Interviewer: The target is a cyclophilin-like fold protein from Yaniella sp., possibly one domain of it: MTVSIVHFTTDTTRVEVTMSENNAATQDFLSKLPMTVTFEDFHGKEKIAFPDERIDATGAPGMAAEIGDFFCYAPWGNFGFFYEPLAFSDDNIRMGRTDNIEGVQALDGQRVRISRAD

The starting binder is a nanobody, numbered sequentially along its chain: QVQLVESGGGLVQAGGSLRLSCAASGFTLDNSLVRWYRQAPGKEREWVAAIFVEGGDTYYADSVKGRFTISRDNAKNTVYLQMNSLKPEDTAVYYCNVLVLAPTGKIYQYWGQGTQVTVSA

Predicted complex (target, then binder):
Amino acid sequence: MTVSIVHFTTDTTRVEVTMSENNAATQDFLSKLPMTVTFEDFHGKEKIAFPDERIDATGAPGMAAEIGDFFCYAPWGNFGFFYEPLAFSDDNIRMGRTDNIEGVQALDGQRVRISRAD
Amino acid sequence: QVQLVESGGGLVQAGGSLRLSCAASGFTLDNSLVRWYRQAPGKEREWVAAIFVEGGDTYYADSVKGRFTISRDNAKNTVYLQMNSLKPEDTAVYYCNVLVLAPTGKIYQYWGQGTQVTVSA
């Protein structure tokens, strides 16, 4: 199974995300790279972004969230990172994860370039 | 013509209540994320509350949780922010922000003009 590495890059930081999940949302997200988005903090629990074009997560399985999960919110096709564990939801689709929580927090309010490492 | 019209701001004593409205015209809110932000003088704009209109899921900033309630009236194409137990710290210009998910998959963003809320001690 091939695992893609994706970089979230600003002027001051680079966050490496391992795209560990093989599902429809992950495949569609990767197919739309590179992209540039702005991340915003959502009540201190999530760092989220809204792309110009939604991610199609049709058929992808839900999850119980863990800190550092990179997820798609299926109803909207936007994506982000979780700062805290959350109970299972069919609407939250894991695509990957990162251990660099400080880097994720530094993305707030910045224009972030998202690209494959390959 | 797309418009967002906020209303319901004003002057109120601490402990009082106000209800803000965000009425949309030129599009329907049914596939929208509606958010309230506020900005006090000399401070950065901060998020207050959000609702995904179709599903009705709501979210609140910790500073307003239990005091503010966001709700929708789809027949009137309007979202409300009920603000109870108001404190002087709630004084700010309140802005309605709407993200619309179009059938094409495109996501559009609109801001209202803002409405002033002043809470006297």

How does it sit?

Designer: Its CDRs and framework both meet the target. Leu33 and Leu99 pack against the target's Phe50 and Trp76, while Trp47 and Tyr59 cover the target's Phe42. Arg35 and Tyr37 engage the target's Glu40, and CDR3 makes backbone hydrogen bonds to the target's Asp52 and Arg54. All structures and binding outcomes here are predictions, not measurements.

Interviewer: What does Y59M/K106R do?

Designer: Tyr59 in CDR2 rests on the target's Phe42, and Lys106 in CDR3 grazes the target's Asp52. The mutant scores below the parent sequence and has no reliable pose. Losing aromatic packing may matter, but the substitutions cannot be separated.

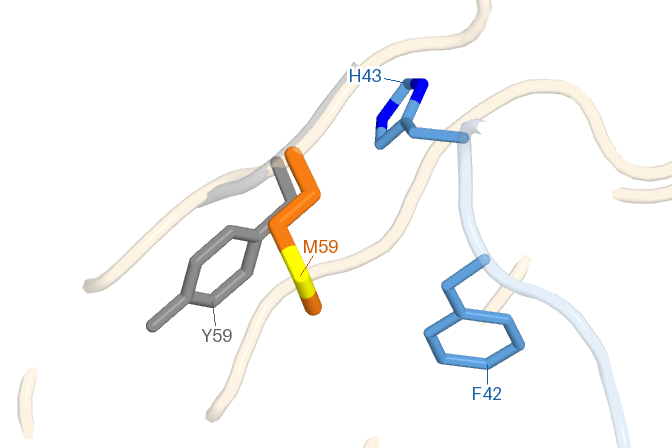
Y59M near the target's Phe42 and His43, with the old side chain gray, the new one orange and target residues blue. Only one of the repeated predictions is pictured each time, with dashes for its possible hydrogen bonds; a bond that most other predictions lack is treated as absent in the text.

Interviewer: And K106Y alone?

Designer: It replaces the lysine brushing the target's Asp52. This is computed to be unfavorable. No dependable pose emerges, so contacts offer no explanation.

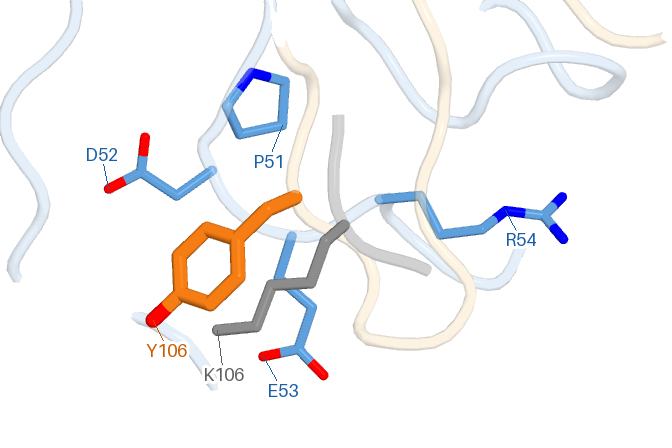
K106Y on the parent's pose, beside target residues Pro51 through Arg54.

Interviewer: What about F52L/D57S in CDR2?

Designer: The binder's Phe52 packs against the target's Tyr73 and Trp76, while Asp57 has no steady partner. The mutant underperforms in silico, and its placement is uncertain. Leucine may cover those two rings less well.

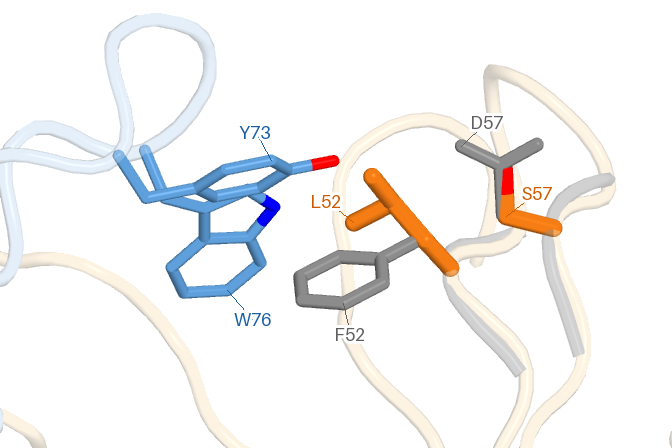
F52L/D57S on the parent's pose, with the target's Tyr73 and Trp76.

Interviewer: How does L33Q/R35V/G105A fare?

Designer: In CDR1, Leu33 contacts the target's Phe50 and Trp76, and Arg35 forms a salt bridge with its Glu40. Gly105 in CDR3 bonds to the target's Arg54 backbone. Binding is predicted to be weaker, with no settled pose. Valine cannot make that salt bridge, though any of the three could contribute.

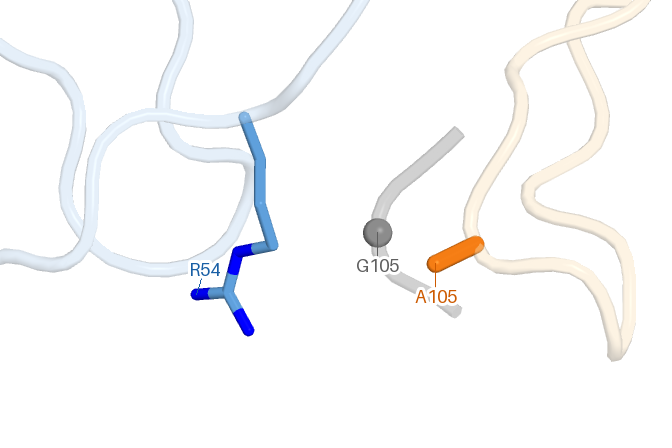
G105A on the parent's pose, beside the target's Arg54.

Interviewer: And F52M/L101I?

Designer: Phe52 lies against the target's Tyr73 and Trp76, and Leu101 in CDR3 against its Arg54 and Trp76. This is a poorer predicted binder, lacking a trustworthy pose. Both replacements are hydrophobic, so shape may matter here.

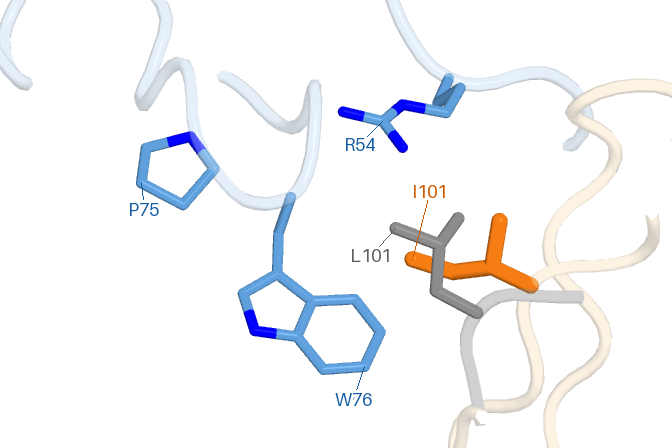
L101I near the target's Arg54, Pro75 and Trp76.

Interviewer: What happens with Q109R?

Designer: Gln109 in CDR3 has no consistent target contact. The mutant scores above the parent sequence and takes its place. Arg109 just reaches the target's Phe50, and the binder's Ile107 gains packing on the target's Arg54. A positive charge plausibly suits this acidic surface, although no new salt bridge appears.

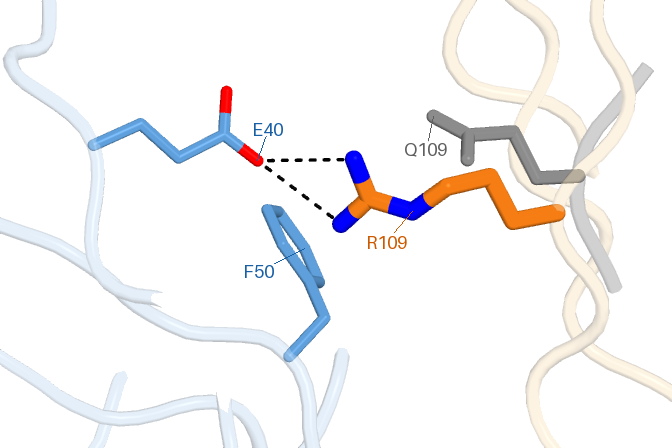
Q109R with the target's Glu40 and Phe50.

Interviewer: With Arg109 in place, what about L99S/K106Y/R109H?

Designer: Leu99 in CDR3 packs on the target's Phe50 and Trp76, Lys106 skims its Asp52 and Glu53, and Arg109 skims its Phe50. The mutant is predicted to bind much more weakly and cannot be placed reliably. Serine may be too short for that aromatic patch, but two positive charges also disappear.

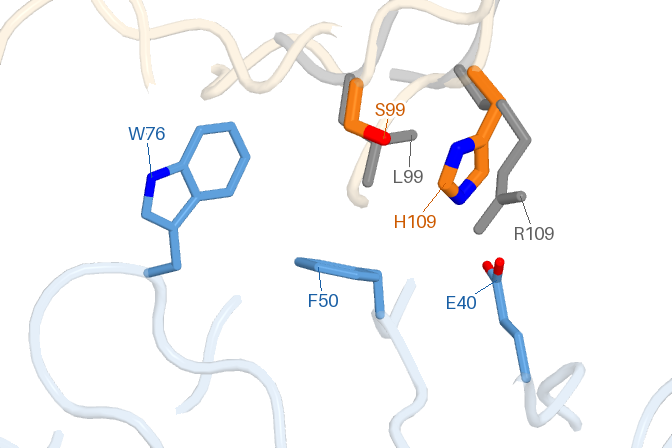
L99S/R109H on the parent's pose, with the target's Glu40, Phe50 and Trp76.

Interviewer: And Y59K/L99W/L101V?

Designer: Tyr59 covers the target's Phe42, and both leucines touch its Trp76, with Leu99 also on Phe50 and Leu101 on Arg54. The mutant scores far below the parent sequence, without a credible pose. Tryptophan might crowd the site while valine underfills it.

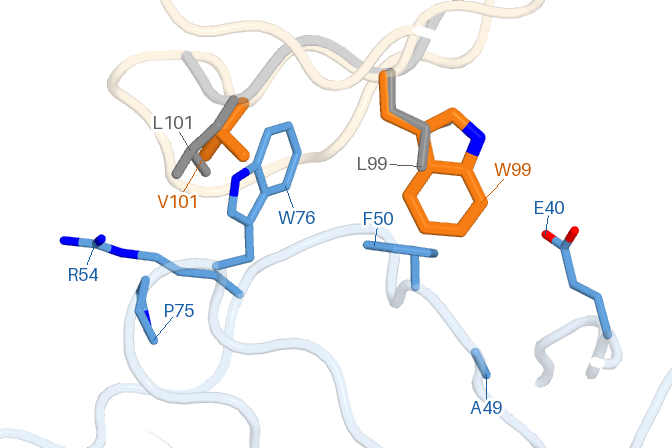
L99W/L101V on the parent's pose, near target residues including Phe50, Arg54 and Trp76.

Interviewer: How does K106Y alone behave alongside Arg109?

Designer: Lys106 here lightly touches the target's Asp52 and Glu53. The substitution is computed to be strongly unfavorable. The pose is unresolved, leaving the size of the effect unexplained.

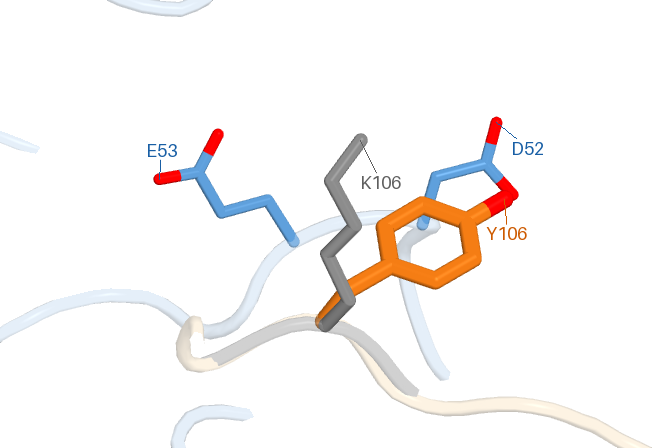
K106Y on the parent's pose, with the target's Asp52 and Glu53.

Interviewer: And paired, as S32A/K106Y?

Designer: Ser32 in CDR1 grazes the target's Trp76, and Lys106 the same two acids. The pair underperforms heavily in silico, again with no firm pose. Alanine evidently does not offset the tyrosine's effect.

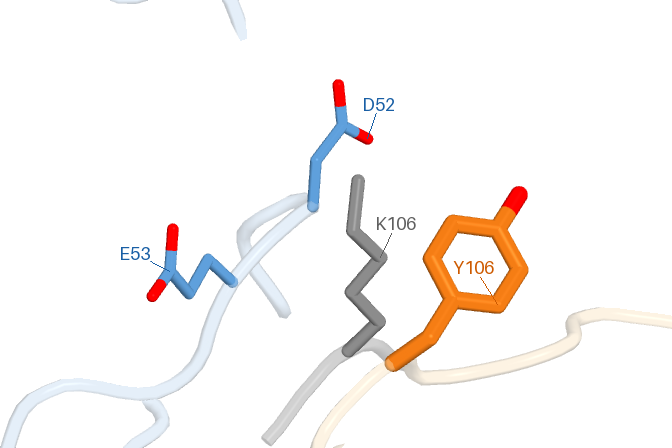
K106Y on the parent's pose, beside the target's Asp52 and Glu53.

Interviewer: What about S32V/Y59K/I107V?

Designer: Ser32 brushes the target's Trp76, and Tyr59 sits on its Phe42. Ile107 in CDR3 packs against the target's Arg54 and Trp76 and bonds to its Asp52 backbone. This is a much poorer predicted binder, with uncertain placement. Valine could keep the backbone bond, so lost side-chain packing is one possible cause.

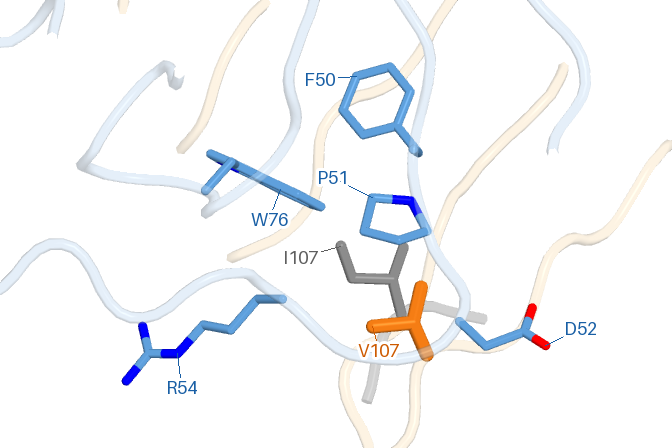
I107V on the parent's pose, near target residues including Asp52, Arg54 and Trp76.

Interviewer: And L33F/L101I/I107N?

Designer: All three original residues touch the target's Trp76. Leu33 also meets its Phe50, the other two its Arg54, and Ile107 bonds to its Asp52. Predicted binding is far weaker, and no convincing pose forms. Polar asparagine may suit this patch poorly, though nothing isolates it.

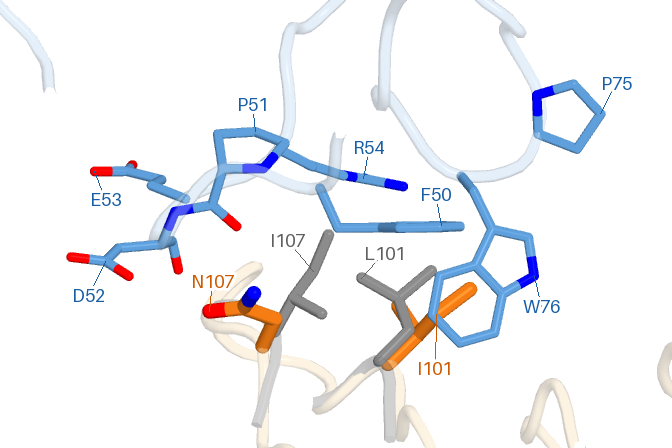
L101I/I107N on the parent's pose, with target residues Phe50 through Arg54, Pro75 and Trp76.

Interviewer: What does L101F do by itself?

Designer: Leu101 spans the target's Arg54 and Trp76. The mutant scores below the parent sequence. Phe101 keeps only Trp76, and the binder's Leu99 and Ile107 both lose that tryptophan. The larger ring probably disturbs its neighbors' packing.

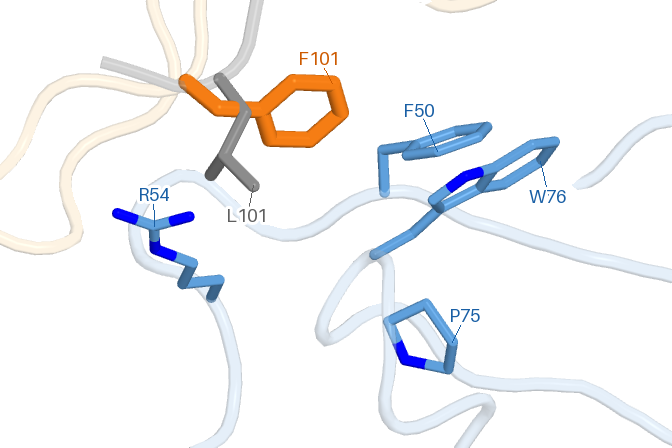
L101F among the target's Phe50, Arg54, Pro75 and Trp76.

Interviewer: How about L33F/P103E/K106Y?

Designer: Leu33 lies on the target's Phe50 and Trp76, Pro103 in CDR3 has no steady partner, and Lys106 grazes the target's Asp52 and Glu53. The mutant is predicted to bind much more tightly and becomes the parent sequence. Phe33 keeps both contacts and adds the target's Phe42, Tyr106 packs on its Glu53, and Glu103 stays free.

Bridging three aromatic rings is an attractive explanation, but L33F and K106Y each appeared in unfavorable mutants, so the credit belongs to the combination.

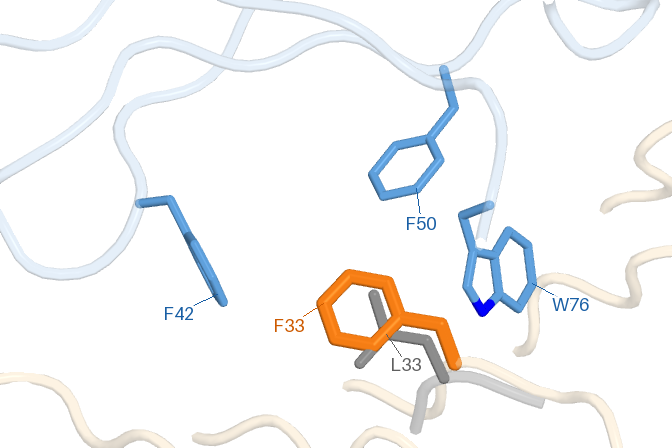
L33F with the target's Phe42, Phe50 and Trp76.

Interviewer: From there, what about L99E/Y106K?

Designer: Leu99 packs on the target's Phe50 and Trp76, and Tyr106 on its Glu53. The mutant scores about level with the parent sequence, which stays. Glu99 retains both contacts, Lys106 skims the target's Asp52 and Glu53, and the binder's Arg45 gains a salt bridge to the target's Glu40. Glutamate's carbon stem may stand in for leucine, and Tyr106 seems dispensable, unless opposing effects cancel.

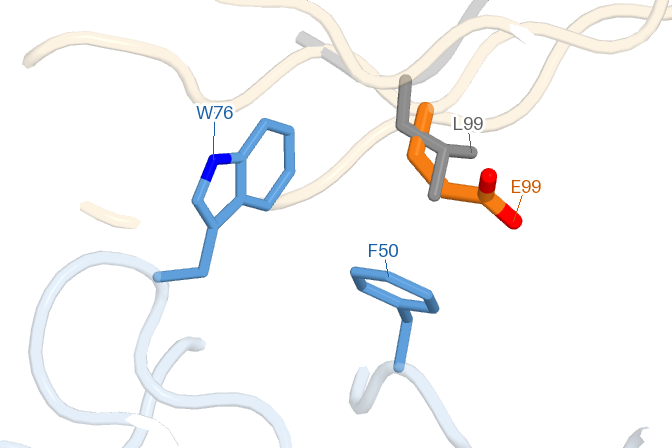
L99E against the target's Phe50 and Trp76.

Interviewer: And F52Y/Y59F/R109E?

Designer: Phe52 contacts the target's Tyr73 and Trp76, and Tyr59 its Phe42 and His43. In this parent, Arg109 bonds to the target's Phe50 backbone and forms a salt bridge with its Asp52. The mutant is computed to be highly unfavorable. Tyr52 loses Trp76 and Glu109 has no steady contact, though Phe59 keeps both partners and the binder's Trp47 gains packing on Phe42. Reversing the charge near the target's Asp52 is a likely contributor.

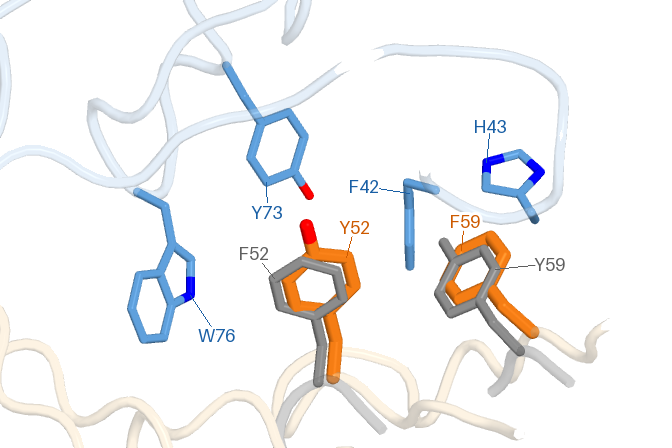
F52Y/Y59F with the target's Phe42, His43, Tyr73 and Trp76.

Interviewer: What about E54R/G55S?

Designer: Neither of these CDR2 residues contacts the target consistently. The mutant outperforms the parent sequence in silico and replaces it. The new residues also lack steady contacts, while the binder's Trp47 gains packing on the target's Phe42. That also occurred in the previous mutant, so contacts explain little. Charge or loop shape may be involved.

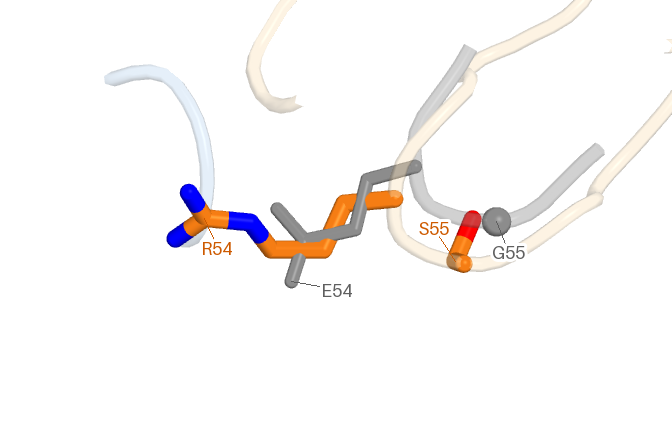
E54R/G55S, with no target residue close enough to be drawn.

Interviewer: Which design is best overall?

Designer: The one carrying L33F/E54R/G55S/P103E/K106Y/Q109R, a far better predicted binder than the start, with a confidently modelled interface: QVQLVESGGGLVQAGGSLRLSCAASGFTLDNSFVRWYRQAPGKEREWVAAIFVRSGDTYYADSVKGRFTISRDNAKNTVYLQMNSLKPEDTAVYYCNVLVLAETGYIYRYWGQGTQVTVSA

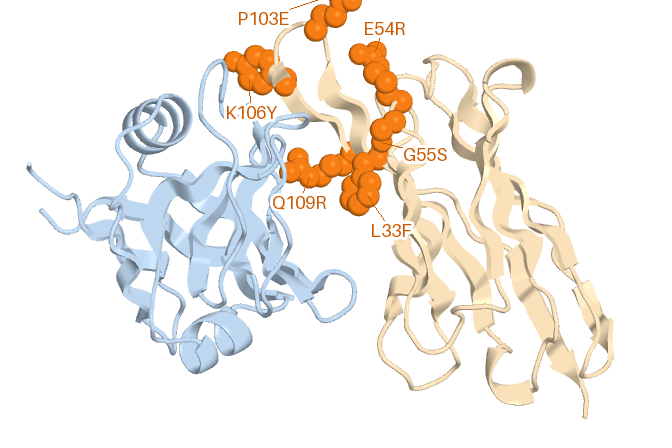
The final complex, with the target pale blue, the binder pale orange and side chains that differ from the start as orange spheres.

Interviewer: So what does this target want?

Designer: The predictions favor covering its Phe42, Phe50, Tyr73 and Trp76 with the binder's aromatic Phe33, Trp47, Phe52 and Tyr59 and aliphatic Leu99, Leu101 and Ile107. Around that core, they favor Arg35 and Tyr37 facing the target's Glu40, Arg109 facing its Asp52, and backbone bonds from Gly105 and Ile107 to its Arg54 and Asp52.

Binder position 99 appears to tolerate glutamate, and whether 106 suits tyrosine depends on the surrounding sequence. The predictions argue against a bulky ring at 101. More tentatively, since these substitutions came in groups, they discourage replacing Phe52, losing the ring at 59, shortening Ile107, removing Arg35 or putting an acid at 109.